The target is the cobalamin-independent methionine synthase MetE C-terminal/archaeal domain-containing protein.

Target sequence: MAAPVAHKLNPPFRGDHNGSFLRPKELLEARKQAYEGKLSPEDLKKLEDKHIAELVKKQQDVGIRATTDGEFRRQYFHLDFLKKLDGVTVTGAIRSIEGKGGMMPPQLSVTDKLGLSKPIVVDDYKYVQSLIDPSKGYVPKINIPSPTMAHFRGGRAAISIDAYPDLDMFFEDLAKVFRLEIDALYAAGCRYIQLDDTNLAYLCDPEMRKSAADRHGDVNALPRQYAKLINACIDHRPDDLRIAIHLCRGNYRSTFFASGGYEPVAEVLFRELNVDCYFLEWENERSGDFKPLRFLPPGKVVVLGLVSTKESAMEKKEDIIAKIHEAAKYAPLEQLALSPQCGFSSTEEGNNISEETQWAKMKLVLEIAKEVWPDA

Starting minibinder sequence: HSKEEVEAVFEDFIDLLFDELEKRGNKMTEREVRKMYQDFVKEAIENGEVDEKDKVRLDSLFLYLIDVLFFS

Predicted structure:
């Protein structure tokens, strides 16, 4: 009964992560100085490169095989990427965390025809690749935003009617530019890409659905619309390119407890979205149950986000192992893996956990994975 | 209401939020922030500072604010 269920691993790894790590103080200060015009882009990049190289070595020392730059080059992950598309305009500025009024958050509109005049993250991939020996089992992982991030927040109103009188044409062009970026990453050697998406998780929340109806109309159709959009970005991919999606729902978990977590979108998510693996957050008992996993088809992997990235308290290994086996009641254990709930850097100022705790949690994830899966 | 008037109302929410963050030692969950936002918008509509059509733009601005506060 050889693997007709050829779910693809390595990547994802049995102990994996979502990509971001706490930023060093020197880098935080340098980015502030660059924002104030006191540090050149070239000097900022030198500091980024230095700290990324140190981070890559630390990931290797801990035993992490999914190698990232920790998102050390980014302030606003999805907007920093999306603003580099032709036709996308980002306006507004972030207020200081000091709470002074008078500034709007950065926001996105589509003001002209979408295009990709040059690749956006290929150089970032190349730098990470240059720091590893691939023969030792390390795989660079590159995070980009899900294309849904260009649509959900602003809706039709944020998309120029002159450029896109027909929203279907917008979705077609959006998929095209994402395909171009993914192809450029693959051509450069990238084999592991994670799409970061909050919108499918938001659509599990009744209040977010109600609010989205004000912007989007038929919200019940939106999860399937978004699955089709993402599929148009990735369905052409070679068999050796692993596409992951991460549904970011950190503090939003309390919103879903009464509704049963992922259940409202689970069938579309698992059966109609053509990603290879899912990074999903289940870090506390109120995250809903694991019943949505019953929709997981053969050949796909769910990476269970069971270890908190926001609380300093260390989870007990036995409790996490029990949760993995609880999930295994709904999907084969062989189709499961483990990660922290999310990345470790929820803001530029960082989470209220120490770097020491961050690495201890990664070691815990890796230790548990080795105990649960023989092939870890 | 004009874009500028709606944005001025949203800036009032930002001020309220950052005052509350300071009281709580800069520790609030997205759910707590969202609850504050929902209450603020409800009151602003009731007081005539914005109307129901303006809520669409306010909600969009709120999602971008959440990105800044919670999505890294």

All structures and changes in binding described here are computed predictions, not measurements.

The first mutant carries E7→I in the binder's helix 1, and it scores far below the starting design. In the starting complex, E7 packs against the target's M104. Isoleucine might seem a natural partner for methionine, but this mutant cannot be placed on the target with confidence, so there are no new contacts to compare. The old contact alone does not explain so large a drop. The starting design remains the template, the best design so far and the one on which the next swap is made.

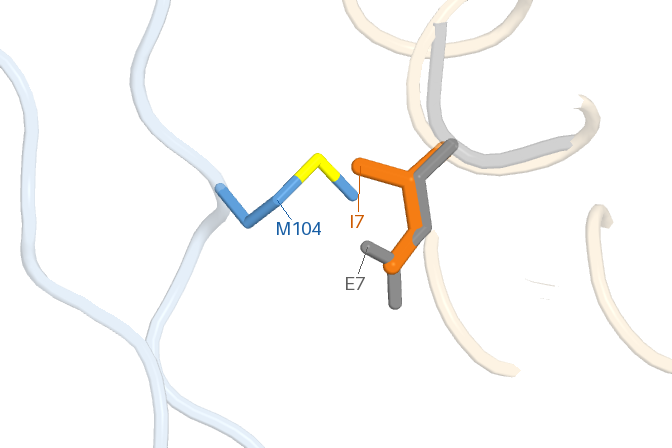
E7→I beside target M104, with the mutant laid onto the earlier design's pose, the old side chain in gray, the new one in orange and target residues in blue. These views use one predicted model apiece and draw its polar contacts as dashes; the description keeps to bonds found in a majority of the models.

With Y64→Q in helix 3, predicted binding is greatly reduced. The binder's Y64 lies against target P105, P106, Q107, L108 and R153, and it forms a hydrogen bond with the backbone of L108. Glutamine can also form hydrogen bonds, but it has no broad, flat ring to lay against prolines and an arginine. The mutant has no reliable binding pose, which suggests that the tyrosine helps to anchor the binder. Y64 stays.

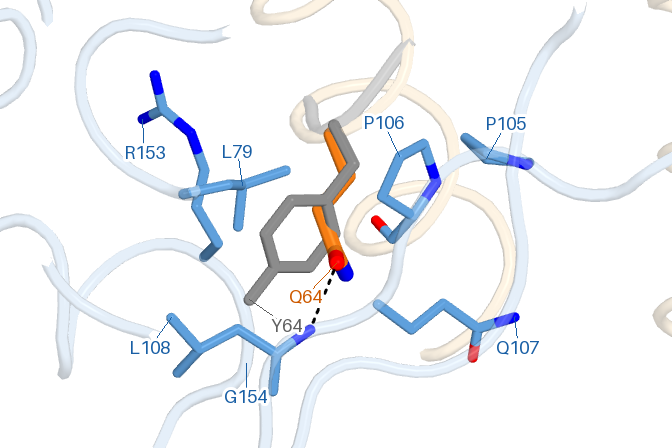
Y64→Q among target L79, P105, P106, Q107, L108, R153 and G154.

S2→T, in the loop at the binder's N-terminus, scores above the template. Neither serine nor threonine makes lasting contact with the target here, and the differences appear elsewhere. Binder N26 now packs against target E349, E30 forms a hydrogen bond with the backbone of Y252, and F71 reaches G250, while D67 stops packing against H78. The binder may be seated a little differently, though the contacts do not show how a distant methyl group would cause that. T2 becomes part of the template.

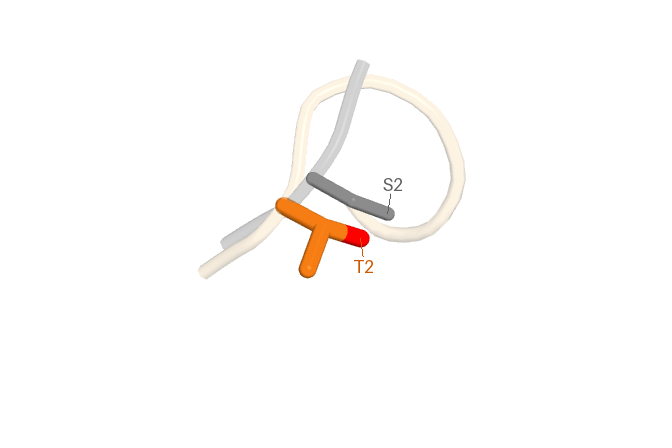
S2→T, with no target residue close enough to be drawn.

Pairing F18→H in helix 1 with S60→D in helix 3 leaves predicted binding much reduced. The binder's F18 packs against target I97, whereas H18 lies against G99 and K100 and forms a hydrogen bond with the G99 backbone. At binder position 60, serine's hydrogen bond to the backbone of target R153 gives way to aspartate packing on R153 and bonding to the G154 backbone. Elsewhere, binder D67 and L69 pick up target H78 and I97, and N26 loses E349. The new polar contacts may not repay the loss of a hydrophobic ring or the cost of taking a carboxylate out of water, but the two swaps cannot be judged separately. Neither is kept.

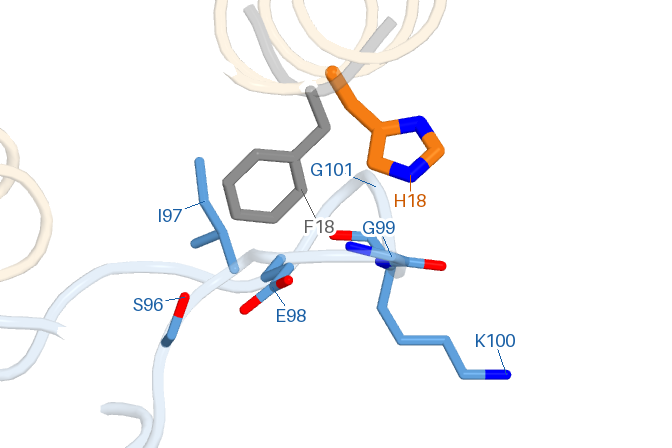
F18→H beside the target stretch from S96 to G101, including I97, G99 and K100.

A mutant combining Y64→H and D67→E, both in helix 3, scores far below the template. In the template, Y64 covers target L79, P105 through L108, and R153, while D67 forms a hydrogen bond with H78 and a salt bridge with R153. Histidine offers a smaller, more polar ring, and glutamate holds the same charge one carbon farther out. No dependable pose is predicted. Either swap could upset the fit around R153, although the result agrees with the glutamine mutant in suggesting that position 64 needs a large ring. Both original residues remain.

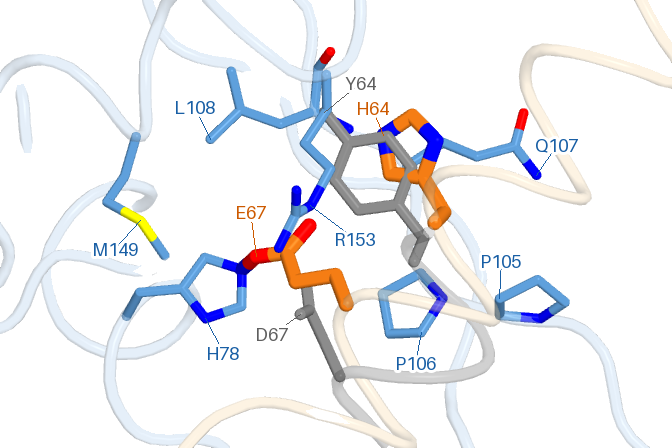
Y64→H and D67→E near target H78, P105 through L108, M149 and R153.

Predicted binding is sharply reduced by F71→Y, in the loop just after helix 3. The binder's F71 nestles among target F77, T198, C248, R249 and G250. Tyrosine adds only a hydroxyl, yet the model no longer settles on a placement for the binder. A plausible reading is that this pocket has no room for the extra oxygen, or no hydrogen-bonding partner for it. The template keeps phenylalanine.

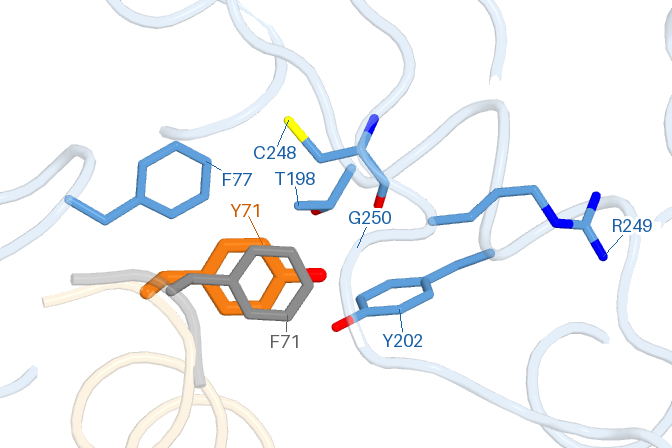
F71→Y, with the mutant laid onto the earlier design's pose, among target F77, T198, Y202, C248, R249 and G250.

F18→L together with S60→N scores well below the template. Leucine is hydrophobic, but it does not maintain the contact that F18 has with target I97. Asparagine preserves the hydrogen bond to the R153 backbone. Farther off, binder R31 comes close to the like-charged target R286, and the binder's N26, Q38 and V56 lose their contacts with E349, E207 and R215, while D67 regains packing on H78. Both mutants at this pair of positions remove the phenyl ring at 18 and enlarge the side chain at 60, so either change could be the costly one. F18 and S60 are retained.

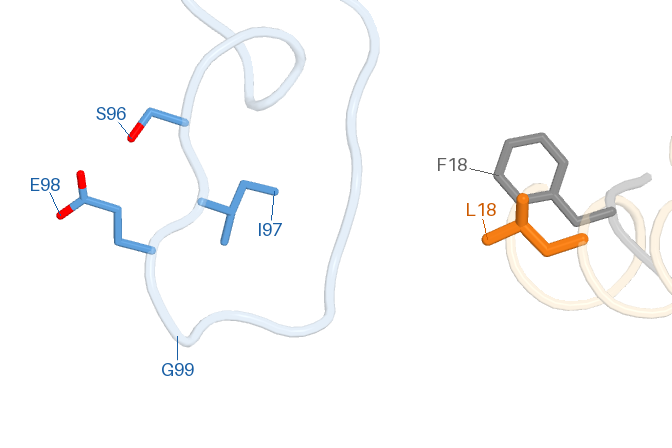
F18→L next to target S96, I97, E98 and G99.

Shortening a helix 1 side chain with I14→V leaves predicted binding essentially unchanged. The binder's I14 only grazes target M103 and P105, and V14 similarly brushes G102 and M103. Binder K27 gains a contact with target G350 as N26 loses E349. With so little of the side chain against the target, one carbon fewer appears to matter little. The swap is not carried forward.

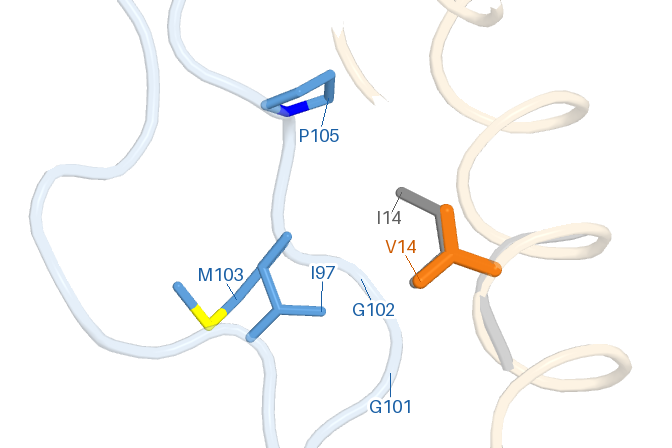
I14→V near target I97, G101, G102, M103 and P105.

The mutant with E30→M in helix 2 scores above the template. The binder's E30 packs against target N251 and Y252 and forms a hydrogen bond with the Y252 backbone. Methionine gives up that bond but packs against the same residues. This spot may therefore suit a flexible nonpolar chain, which can rest against tyrosine without partly burying a charge. Binder D67 also returns to packing on target H78, but it does so in mutants that score far lower too, so that is an unlikely explanation. M30 joins T2 in the template.

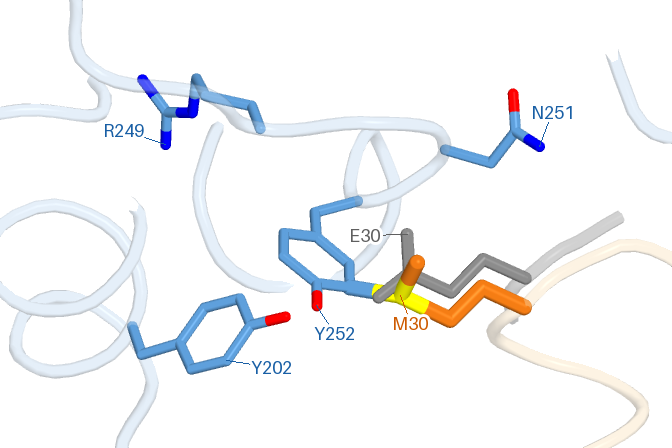
E30→M beside target Y202, R249, N251 and Y252.

For F70→Y, at the end of helix 3, predicted binding is about the same as the template's. The binder's F70 packs against target E348, while Y70 makes only glancing contact with S346 and T347. The hydroxyl that is so costly at neighboring position 71 is tolerated here, probably because this ring is less enclosed. The template is left as it is.

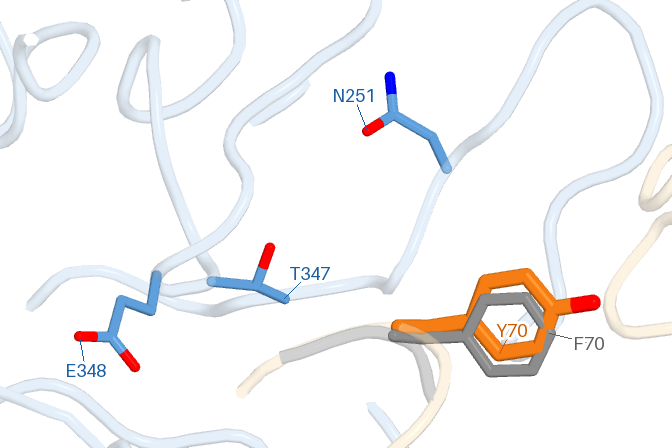
F70→Y near target N251, T347 and E348.

E11→Q in helix 1 and L63→K in helix 3 together score far below the template. The binder's E11 rests on target M104, and L63 packs against F152, R153 and M208. The mutant yields no trustworthy pose. Lysine is the likelier cause on chemical grounds, since it would bring a positive charge into a largely hydrophobic site next to an arginine, whereas glutamine preserves the shape of glutamate. Neither swap is tested alone, however, and both are dropped.

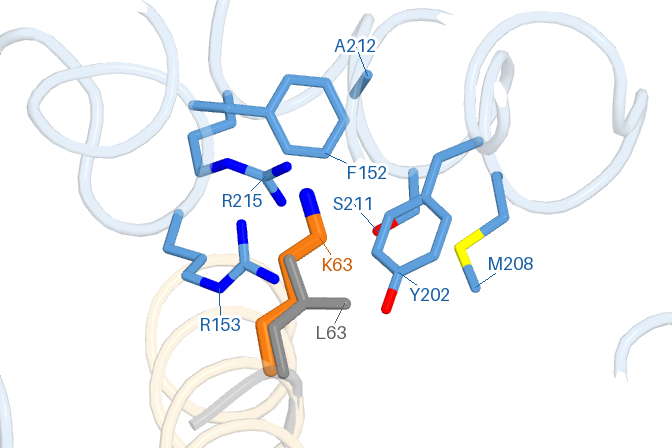
L63→K, with the mutant laid onto the earlier design's pose, among target F152, R153, Y202, M208, S211, A212 and R215.

When R34→W in helix 2 is combined with F70→Y, predicted binding is improved. The binder's R34 forms salt bridges with target D205 and E207. W34 instead forms a hydrogen bond with E207 and packs against E207, M208 and F256, a setting that suits a large ring bearing an NH donor. Y70 leaves target E348 to pack against Y252, and its backbone bonds to that of N251.

The neighboring binder residues rearrange as well. R31 takes over the salt bridge with target D205, M30 moves from N251 and Y252 to F256, F71 gains packing on R249, and Q38 loses its hydrogen bond to E207. Because F70→Y alone makes no real difference on the same template, the tryptophan probably drives the gain, either by itself or in cooperation with Y70. Both swaps enter the template.

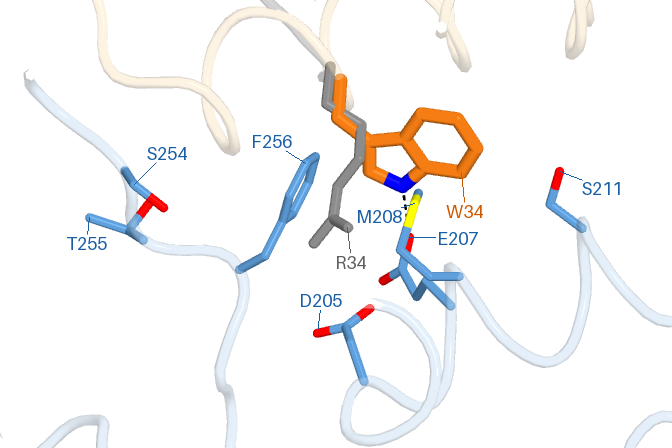
R34→W among target D205, E207, M208, S211, S254, T255 and F256.

Made on this updated template, Y64→Q scores far below it. This time the mutant has a pose that shows what is lost. Q64 still touches target P105 and R153, but the packing on L79, P106, Q107 and L108 is gone, as is the hydrogen bond to the L108 backbone. A new contact between binder L69 and target I97 evidently does not compensate. The tyrosine appears to be needed even with the remodelled helix 2 contacts, and it stays.

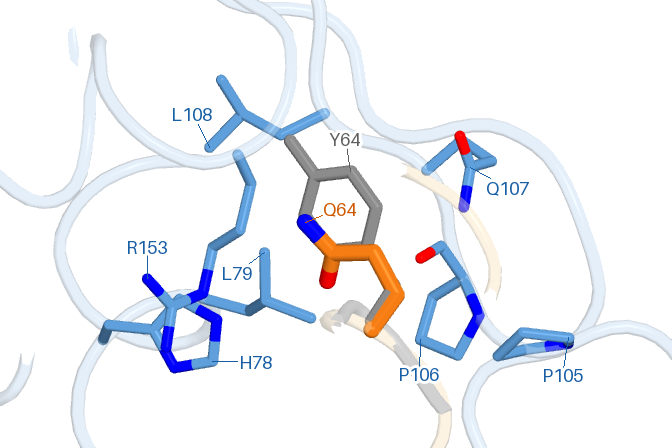
Y64→Q among target H78, L79, P105 through L108, and R153.

N26→G, in the loop between helices 1 and 2, scores level with the template. In this template the binder's N26 only skims target R253 and E349, and glycine remains in faint contact with E349. The backbone hydrogen bond between binder Y70 and target N251 disappears at no evident cost, which suggests that neither it nor the asparagine side chain contributes much. The swap is not adopted.

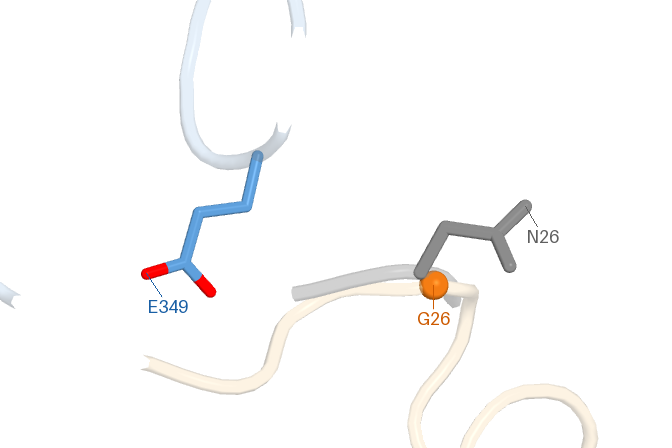
N26→G near target E349.

The best design overall carries S2→T, E30→M, R34→W and F70→Y. It scores far above the starting design, and its interface is predicted with confidence.

Final sequence: HTKEEVEAVFEDFIDLLFDELEKRGNKMTMREVWKMYQDFVKEAIENGEVDEKDKVRLDSLFLYLIDVLYFS

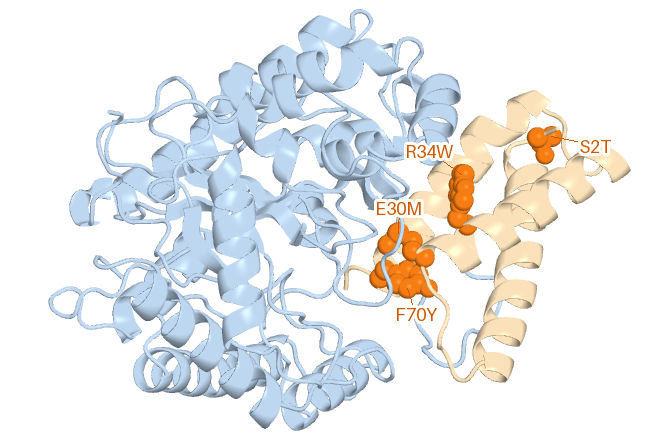
The whole final complex, with the target in pale blue, the binder in pale orange and the side chains that differ from the start as orange spheres.

Against this target, the predictions favor a binder anchored by helix 3 and the loop after it. The clearest preferences are tyrosine at binder position 64, spanning target L79, P105 through L108, and R153, and phenylalanine at 71, in the pocket by F77, T198 and C248. Around target R153, they favor keeping a small hydrogen-bonding S60, a hydrophobic L63 and a short acidic D67, though these are tested only in paired swaps. On helix 2, they favor nonpolar methionine at 30 and, with Y70 present, tryptophan at 34. Both pack against target F256, while binder R31 pairs with D205. Threonine is preferred at position 2 for reasons the contacts leave open, and positions 14, 26 and 70 tolerate the swaps tried.

The predictions argue against a smaller, polar side chain at 64, a hydroxyl at 71 and probably a positive charge at 63. They also favor leaving helix 1 as it is at E7 and, less certainly, at E11 and F18, since even a hydrophobic swap facing target M104 greatly reduces predicted binding.